# Mutating a minibinder against a MaoC-like domain-containing protein

The target, a MaoC-like domain-containing protein from Bacilli (possibly one domain of it): MLNGARTKIGKKIDEIAVGERIHLVETIEDKDLLIYLGLTNDNNPLYIQHEYAKDTFFKKPIVPTIMLNGIVTSAISKHLPGPGSHIREQNIIYLEPVYHYETIEFLLEVQHIDYENNIVSIQVDAMNKSHQQVLHGILKVLPPI

The starting minibinder, 71 residues long: SRERIIKENYIYGIILIKGLQGAKTEGWFDELDGKSNAELKAIYDEALRTAPPEVQAQVRDVMRKVGLDPN

Structure prediction before any mutation:
Amino acid sequence: MLNGARTKIGKKIDEIAVGERIHLVETIEDKDLLIYLGLTNDNNPLYIQHEYAKDTFFKKPIVPTIMLNGIVTSAISKHLPGPGSHIREQNIIYLEPVYHYETIEFLLEVQHIDYENNIVSIQVDAMNKSHQQVLHGILKVLPPI
Amino acid sequence: SRERIIKENYIYGIILIKGLQGAKTEGWFDELDGKSNAELKAIYDEALRTAPPEVQAQVRDVMRKVGLDPN
């Protein structure tokens, strides 16, 4: 057997505390949005076509909400609890739209720990630079063992 | 209009080609929007032709899948 490099494992439930938080700042760039649309075979004109979007409520193309979700889930996989985590459930509402090249601030905070079922509840809130809420939610996460 | 959509497709094509090669493309849509379709086609064609083969392949694949084919 070839001995590969070991993956760093995230925090086990005993290493997590209520009130523990992480903070992210992310900007959605056009190249990443285009790669996402190509990956998912998504040609919705609302996400890219200015000619279409100008006549909508949004007035300009918007970022797909699932890309915002991907930032949240990546943060959980990387940092809190980190590698080995499994998201069991998520309930997220998307509020203000996010436009191309907008910078979004995300705050994730541990709200509750269910030791019996090995589940950590993490609240997420995201804000644009105008302090408008762009998403809010709760994720139930199985930390690594 | 169709002519406007073709213009936007060239713009995003240019952004994708250069962004995949590390360019920071904030503000490029507005800057490129000031050019004619003929100018944008020339920029797109040259950018694609001179890009590494793997970038060319990825750009063609993405443009086709998202319906941004400028032709």

The site on the target included a helix presenting Leu34, Ile35, Leu37 and Gly38, with the charged Asp30 and Lys31 at one end. A loop through Asn41 and Asn43 led on to Pro45, Ile48 and a polar stretch of Gln49, His50 and Glu51, while a strand contributed Tyr101. The binder laid its first helix across this surface, supported by helices 2 and 4 and nearby loops.

Every structure and every effect on binding here came from computation, not experiment. Each mutant was compared with its parent, the best design up to that point. Mutations are always in the binder, and target residues are identified as such.

## Leu16Ala + Thr25Val + Glu26Val

The prediction placed Leu16Ala + Thr25Val + Glu26Val far below the parent. Leu16, in helix 1, had rested on target Leu34, while in the following loop Thr25 hydrogen-bonded to target Tyr101 and Glu26 lay against it. The mutant could not be placed reliably. Alanine offers less hydrophobic surface and valine lacks threonine's hydroxyl, so either loss may have mattered.

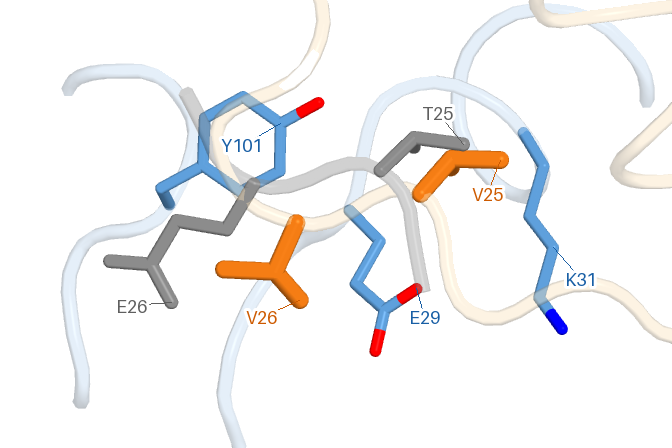
Thr25Val and Glu26Val, with old side chains in gray, new ones in orange, and target Glu29, Lys31 and Tyr101 in blue. These views use one predicted model apiece and draw its polar contacts as dashes; the text counts only contacts that most of the models share.

## Ile15Val + Leu20Pro + Lys65Phe

Placed in the parent, Ile15Val + Leu20Pro + Lys65Phe shifted predicted binding sharply for the worse. In helix 1, Ile15 had grazed target Asp30 and Leu20 had met target Ile35; in helix 4, Lys65 had covered target Gly38. No convincing complex emerged. I suspected the proline, which interrupts helical hydrogen bonding, but it was not tested alone.

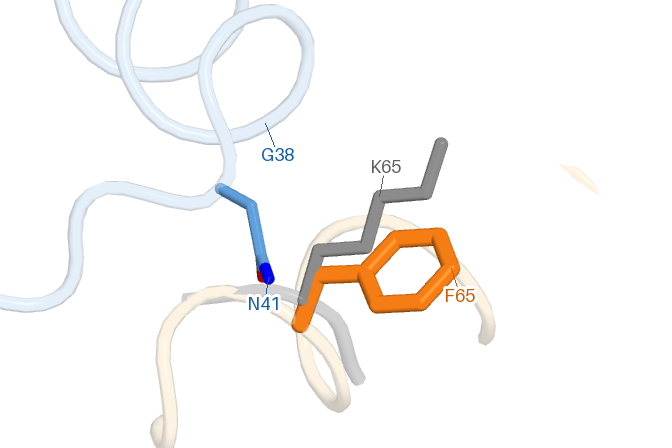
Lys65Phe beside target Gly38 and Asn41.

## Gly67Ala + Leu68Tyr

My reading of the prediction was that Gly67Ala + Leu68Tyr strengthened binding, and this mutant became the parent. Both positions lay in the C-terminal loop. Gly67 had brushed target Asn43, whereas alanine found no lasting partner. Leu68 had leaned on target Ile48, and tyrosine instead reached target Pro45 and Gln49.

Helix 1 adjusted too: Ile5 left target Gln49, Asn9 hydrogen-bonded to it, and Glu8 settled against target Gln49 and Glu51. The larger ring plausibly covered this partly polar edge better, although alanine may have helped by stiffening the loop.

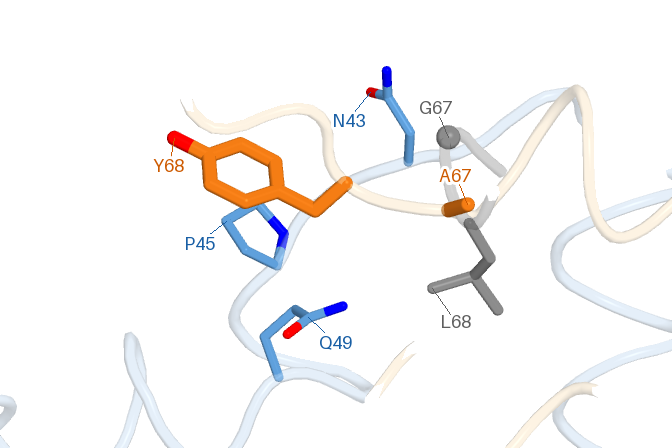
Leu68Tyr and Gly67Ala near target Asn43, Pro45 and Gln49, with the old binder laid onto the new pose.

## Ser1Ala + Glu8Gln + Leu20Tyr

Against the target, Ser1Ala + Glu8Gln + Leu20Tyr made for a worse predicted binder. The N-terminal residue lost its backbone hydrogen bond to target Glu51. Glu8 had hydrogen-bonded to the backbone of target His50 and Glu51, but glutamine held only His50. Tyr20 met target Ile35 as leucine had, and a new salt bridge from Arg4 to target Glu51 did not rescue the mutant. A carboxylate can accept bonds from successive backbone NH groups, which may be why glutamate suited position 8.

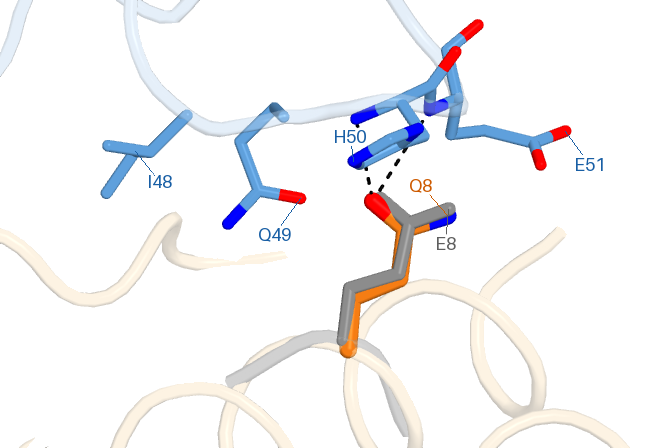
Glu8Gln beside target Ile48, Gln49, His50 and Glu51.

## Glu26Lys

For Glu26Lys, the predicted call was essentially no change in binding, and the parent stayed. Both side chains lay against target Tyr101. Since reversing the charge made so little difference, this loop contact probably relied on the methylene groups they share.

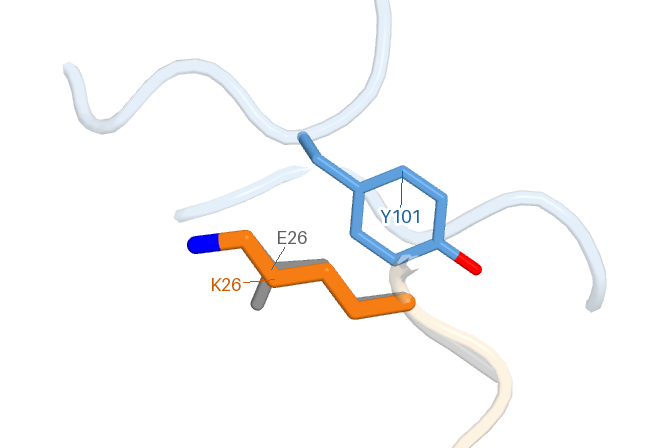
Glu26Lys beside target Tyr101.

## Val66Thr

With Val66Thr, binding was expected to be poorer. From helix 4, valine had touched target Leu37 and Ile48, whereas threonine kept only Leu37. The two are close in shape, so the likely cost was putting a hydroxyl where a methyl had faced hydrophobic side chains.

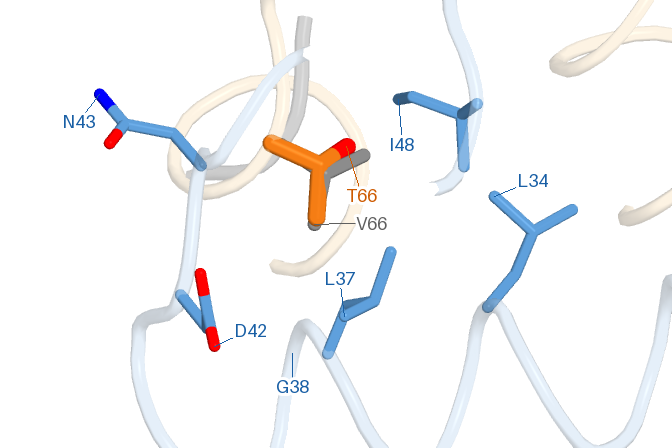
Val66Thr among target Leu34, Leu37, Gly38 and Ile48.

## Leu16Trp

The calculation put Leu16Trp far below the parent. Leucine had fitted against target Leu34, and with tryptophan there was no trustworthy binding mode. This single mutation showed that position 16 was sensitive, presumably because an indole was too bulky to fit between the helices.

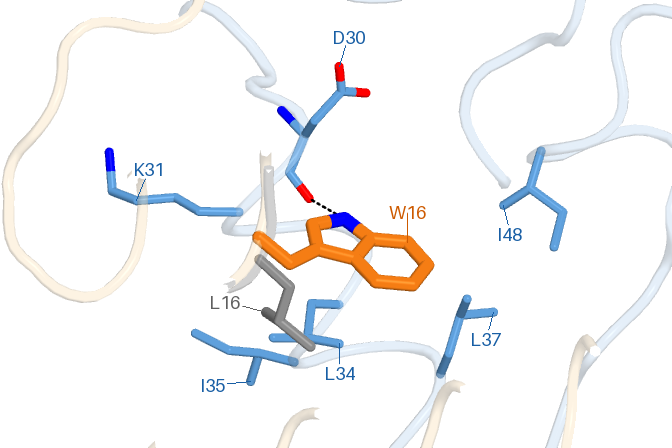
Leu16Trp among target Asp30, Lys31, Leu34 and Ile35.

## Ser1Asn + Glu8Thr + Gly19Gln

Introducing Ser1Asn + Glu8Thr + Gly19Gln shifted modelled binding unfavorably. Asn1 touched target Glu51 without the former backbone hydrogen bond. Thr8 kept only target Gln49, apparently too short to reach the backbone that Glu8 had bound. Farther along helix 1, Gly19 had scarcely met target Lys31; glutamine lay against it and hydrogen-bonded to target Glu29 and the backbone of Asp30 and Lys31.

Arg4 gained a salt bridge to target Glu51, but Ile5, Leu20 and Val62 each lost packing. The new polar contacts seemed not to repay the losses.

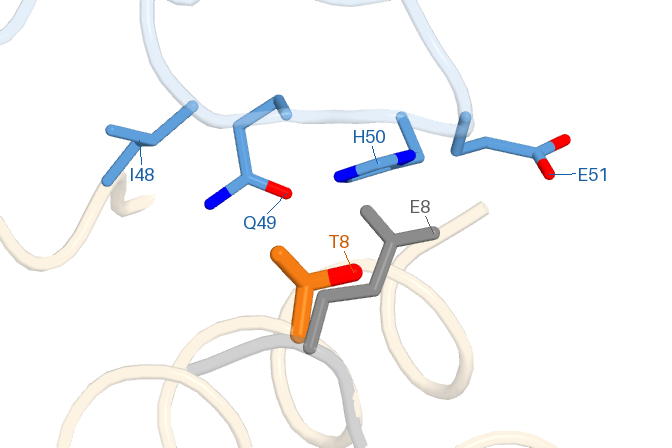
Glu8Thr beside target Ile48, Gln49, His50 and Glu51.

## Gly19Ala + Glu26Lys + Phe29Tyr

I took from the model that Gly19Ala + Glu26Lys + Phe29Tyr strengthened binding, and all three were carried forward. Ala19 now rested on target Lys31, although Leu20 left target Ile35. Lys26 stayed on target Tyr101, and Tyr29, in helix 2, met target His50 as phenylalanine had. Glu26Lys alone had been neutral, which pointed toward the other two without separating them. Alanine both adds a methyl and favors a helix more than glycine does.

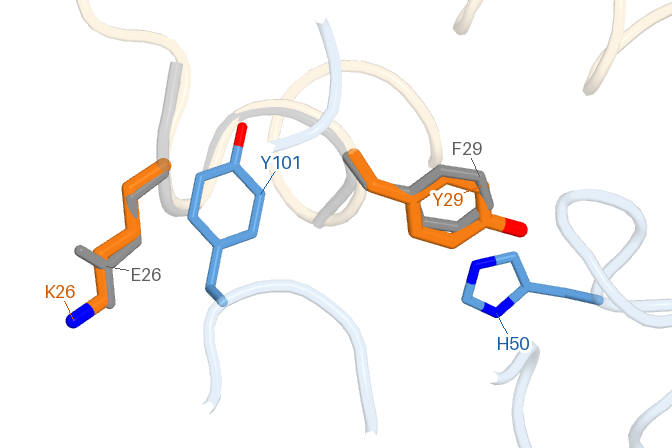
Glu26Lys and Phe29Tyr with target His50 and Tyr101.

## Arg4Gln

Arg4Gln made for a better predicted binder and gave the next parent. Near the start of helix 1, both side chains lay against target Glu51, so the contacts did not explain the gain. A nearby acid, at least, did not make arginine the preferred residue.

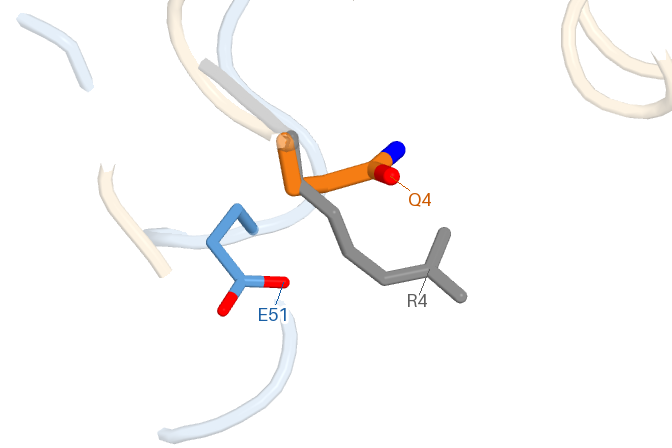
Arg4Gln beside target Glu51.

## Leu20Pro + Val66Tyr

The computed verdict on Leu20Pro + Val66Tyr was greatly reduced binding. In this parent Leu20 had touched target Lys31, and Val66 target Leu37; the mutant had no dependable placement. Proline may have distorted helix 1, tyrosine may have crowded the hydrophobic patch, or both.

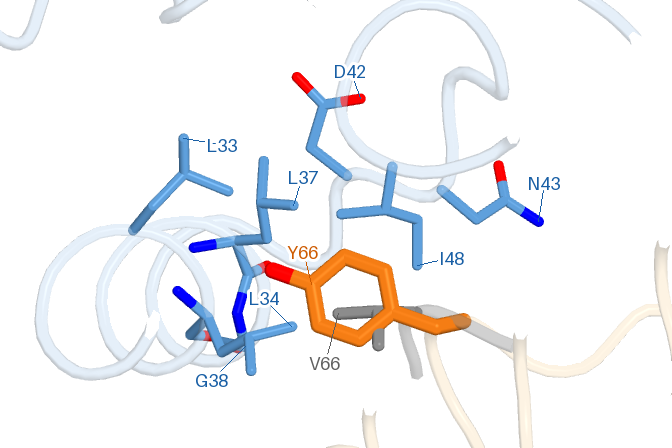
Val66Tyr near target Leu34, Leu37, Asn43 and Ile48, with the mutant laid onto the parent's pose.

## Ala23Val + Val62Ile + Val66Ile

Once Ala23Val + Val62Ile + Val66Ile was made, binding was expected to be better, and this became the parent. Loop position 23 had no stable target contact before or after. In helix 4, Ile62 kept target Gly38 but gave up Leu34, while Ile66 added target Ile48 to its contact with Leu37.

Elsewhere, Ile15 packed against target Asp30, Thr25 hydrogen-bonded to it, and Leu20 moved from target Lys31 back to Ile35. Tyr12 lost its packing with target His50 but kept the hydrogen bond. Slightly larger aliphatic side chains may have seated the binder better, though no one mutation could be credited.

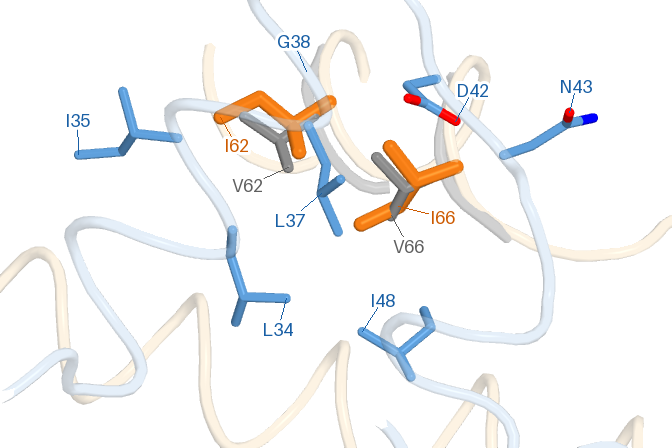
Val66Ile and Val62Ile with target Leu34, Leu37, Gly38 and Ile48.

## Lys26Glu + Tyr29Phe + Ile62Val

Computation ranked Lys26Glu + Tyr29Phe + Ile62Val below the parent. The restored starting residues still met target Tyr101, His50 and Gly38, respectively. However, position 26 lost a backbone hydrogen bond to target Tyr101, and both Ile15 and Thr25 lost their hold on target Asp30. I inferred that the cost lay partly in how neighboring residues were positioned.

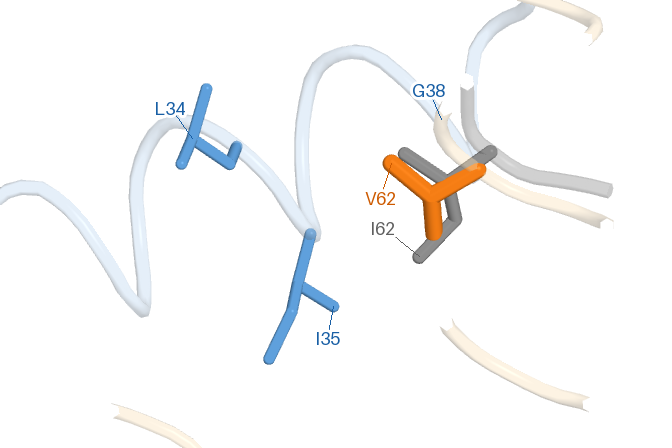
Ile62Val beside target Leu34, Ile35 and Gly38.

## Glu8Gln + Tyr12Ser + Ile66Gln

In the parent, Glu8Gln + Tyr12Ser + Ile66Gln caused a large unfavorable shift in predicted binding. No credible complex remained. Glu8 had bound the backbone of target His50 and Glu51, Tyr12 had reached from helix 1 to target Leu34, Ile48 and His50, and Ile66 had covered target Leu37 and Ile48. Removing a charge, a ring and an aliphatic contact together probably undermined both the polar and hydrophobic parts of the interface.

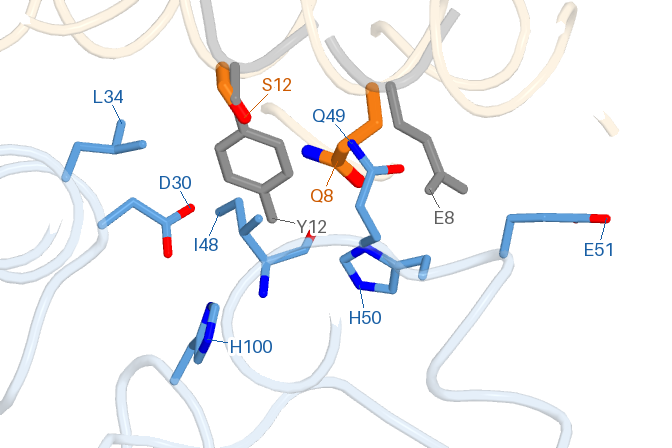
Glu8Gln and Tyr12Ser with target Leu34, Ile48, His50 and Glu51.

## Ser1Met + Tyr12Leu + Lys26Met

My expectation from the model was that Ser1Met + Tyr12Leu + Lys26Met weakened binding severely. Met1 lost the backbone hydrogen bond and only skimmed target Glu51. Leu12 kept target Leu34 but lost Ile48 and the hydrogen bond to His50. Met26 preserved lysine's contacts with target Tyr101, Thr25 gained a backbone bond there, and Lys24 gained packing with target Glu29.

Tyr12Leu seemed the likeliest cause, since leucine has neither tyrosine's reach nor its hydroxyl, but the N-terminal change could have contributed.

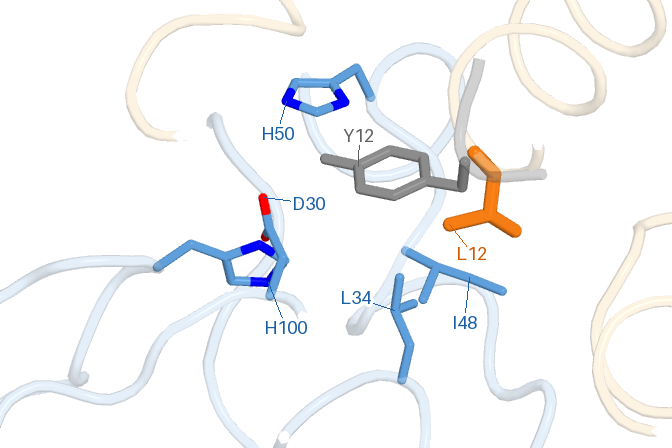
Tyr12Leu among target Asp30, Leu34, Ile48 and His50.

## Gln4Arg + Asn9Leu + Tyr29Gln

For Gln4Arg + Asn9Leu + Tyr29Gln, the predicted call was much weaker binding. Gln4 had touched target Glu51, Asn9 had hydrogen-bonded to target Gln49, and Tyr29 had lain against target His50. The mutant's position was too uncertain to read new contacts. Arginine had already fared worse at position 4, and losing the amide at 9 and the ring at 29 plausibly added to that.

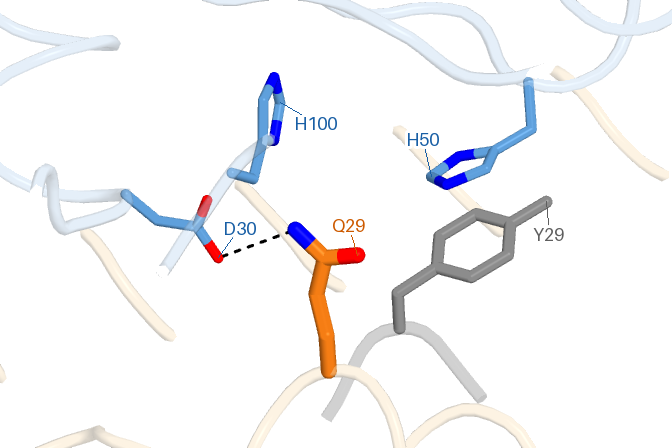
Tyr29Gln near target Asp30, His50 and His100.

## Glu8Leu

On its own, Glu8Leu was predicted to make binding far poorer. Leucine still lay against target Gln49 and His50, but could not hydrogen-bond to the backbone of target His50 and Glu51. Ile5 also left target Glu51, and Thr25 lost its bond to target Asp30. Together with the glutamine and threonine mutants, this suggested that position 8 needed a carboxylate at glutamate's reach.

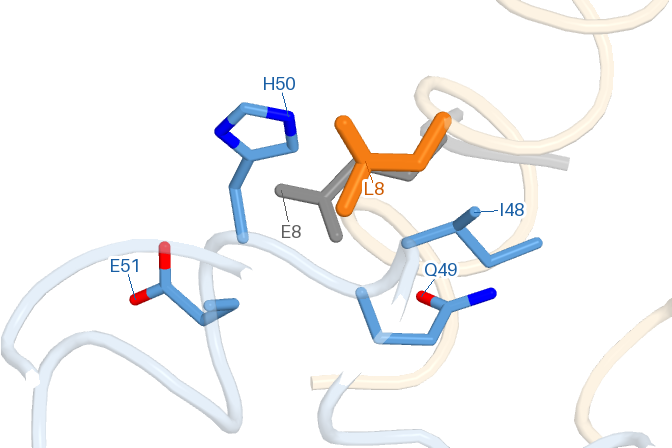
Glu8Leu beside target Ile48, Gln49, His50 and Glu51.

## The resulting design

The best design was the parent established by Ala23Val + Val62Ile + Val66Ile, predicted to bind far better than the start and with a confidently modelled interface. In all, it carried Arg4Gln + Gly19Ala + Ala23Val + Glu26Lys + Phe29Tyr + Val62Ile + Val66Ile + Gly67Ala + Leu68Tyr.

Its sequence: SREQIIKENYIYGIILIKALQGVKTKGWYDELDGKSNAELKAIYDEALRTAPPEVQAQVRDIMRKIAYDPN

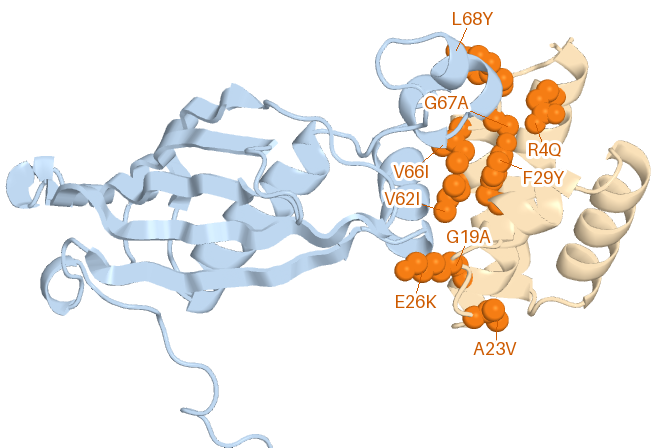
The whole final complex, with the target in pale blue, the binder in pale orange, and side chains that differ from the start as orange spheres.

## What this target wants from a binder

The predictions favored a first helix combining precise hydrogen bonds with closely fitted packing. That meant glutamate at 8 for the backbone of target His50 and Glu51, tyrosine at 12 spanning target Leu34, Ile48 and His50, and leucine at 16 against target Leu34. Glutamine was preferred to arginine at 4. In helix 4, position 66 did best with a branched aliphatic side chain facing target Leu37 and Ile48.

Like Tyr12, several other choices were supported only by combined mutations: Ser1 near target Glu51, Asn9 at target Gln49, Ala19 at target Lys31, Thr25 between target Asp30 and Tyr101, Tyr29 at target His50, Ile62 over target Gly38, and Tyr68 at target Pro45. Position 26 tolerated either charge when tested alone.

The predictions argued against removing the carboxylate at 8, putting tryptophan at 16, or adding polarity at 66. With less certainty about the cause, they also disfavored shrinking Tyr12 and placing proline at 20. Extra salt bridges and hydrogen bonds at the rim did not rescue mutants that had lost the central contacts.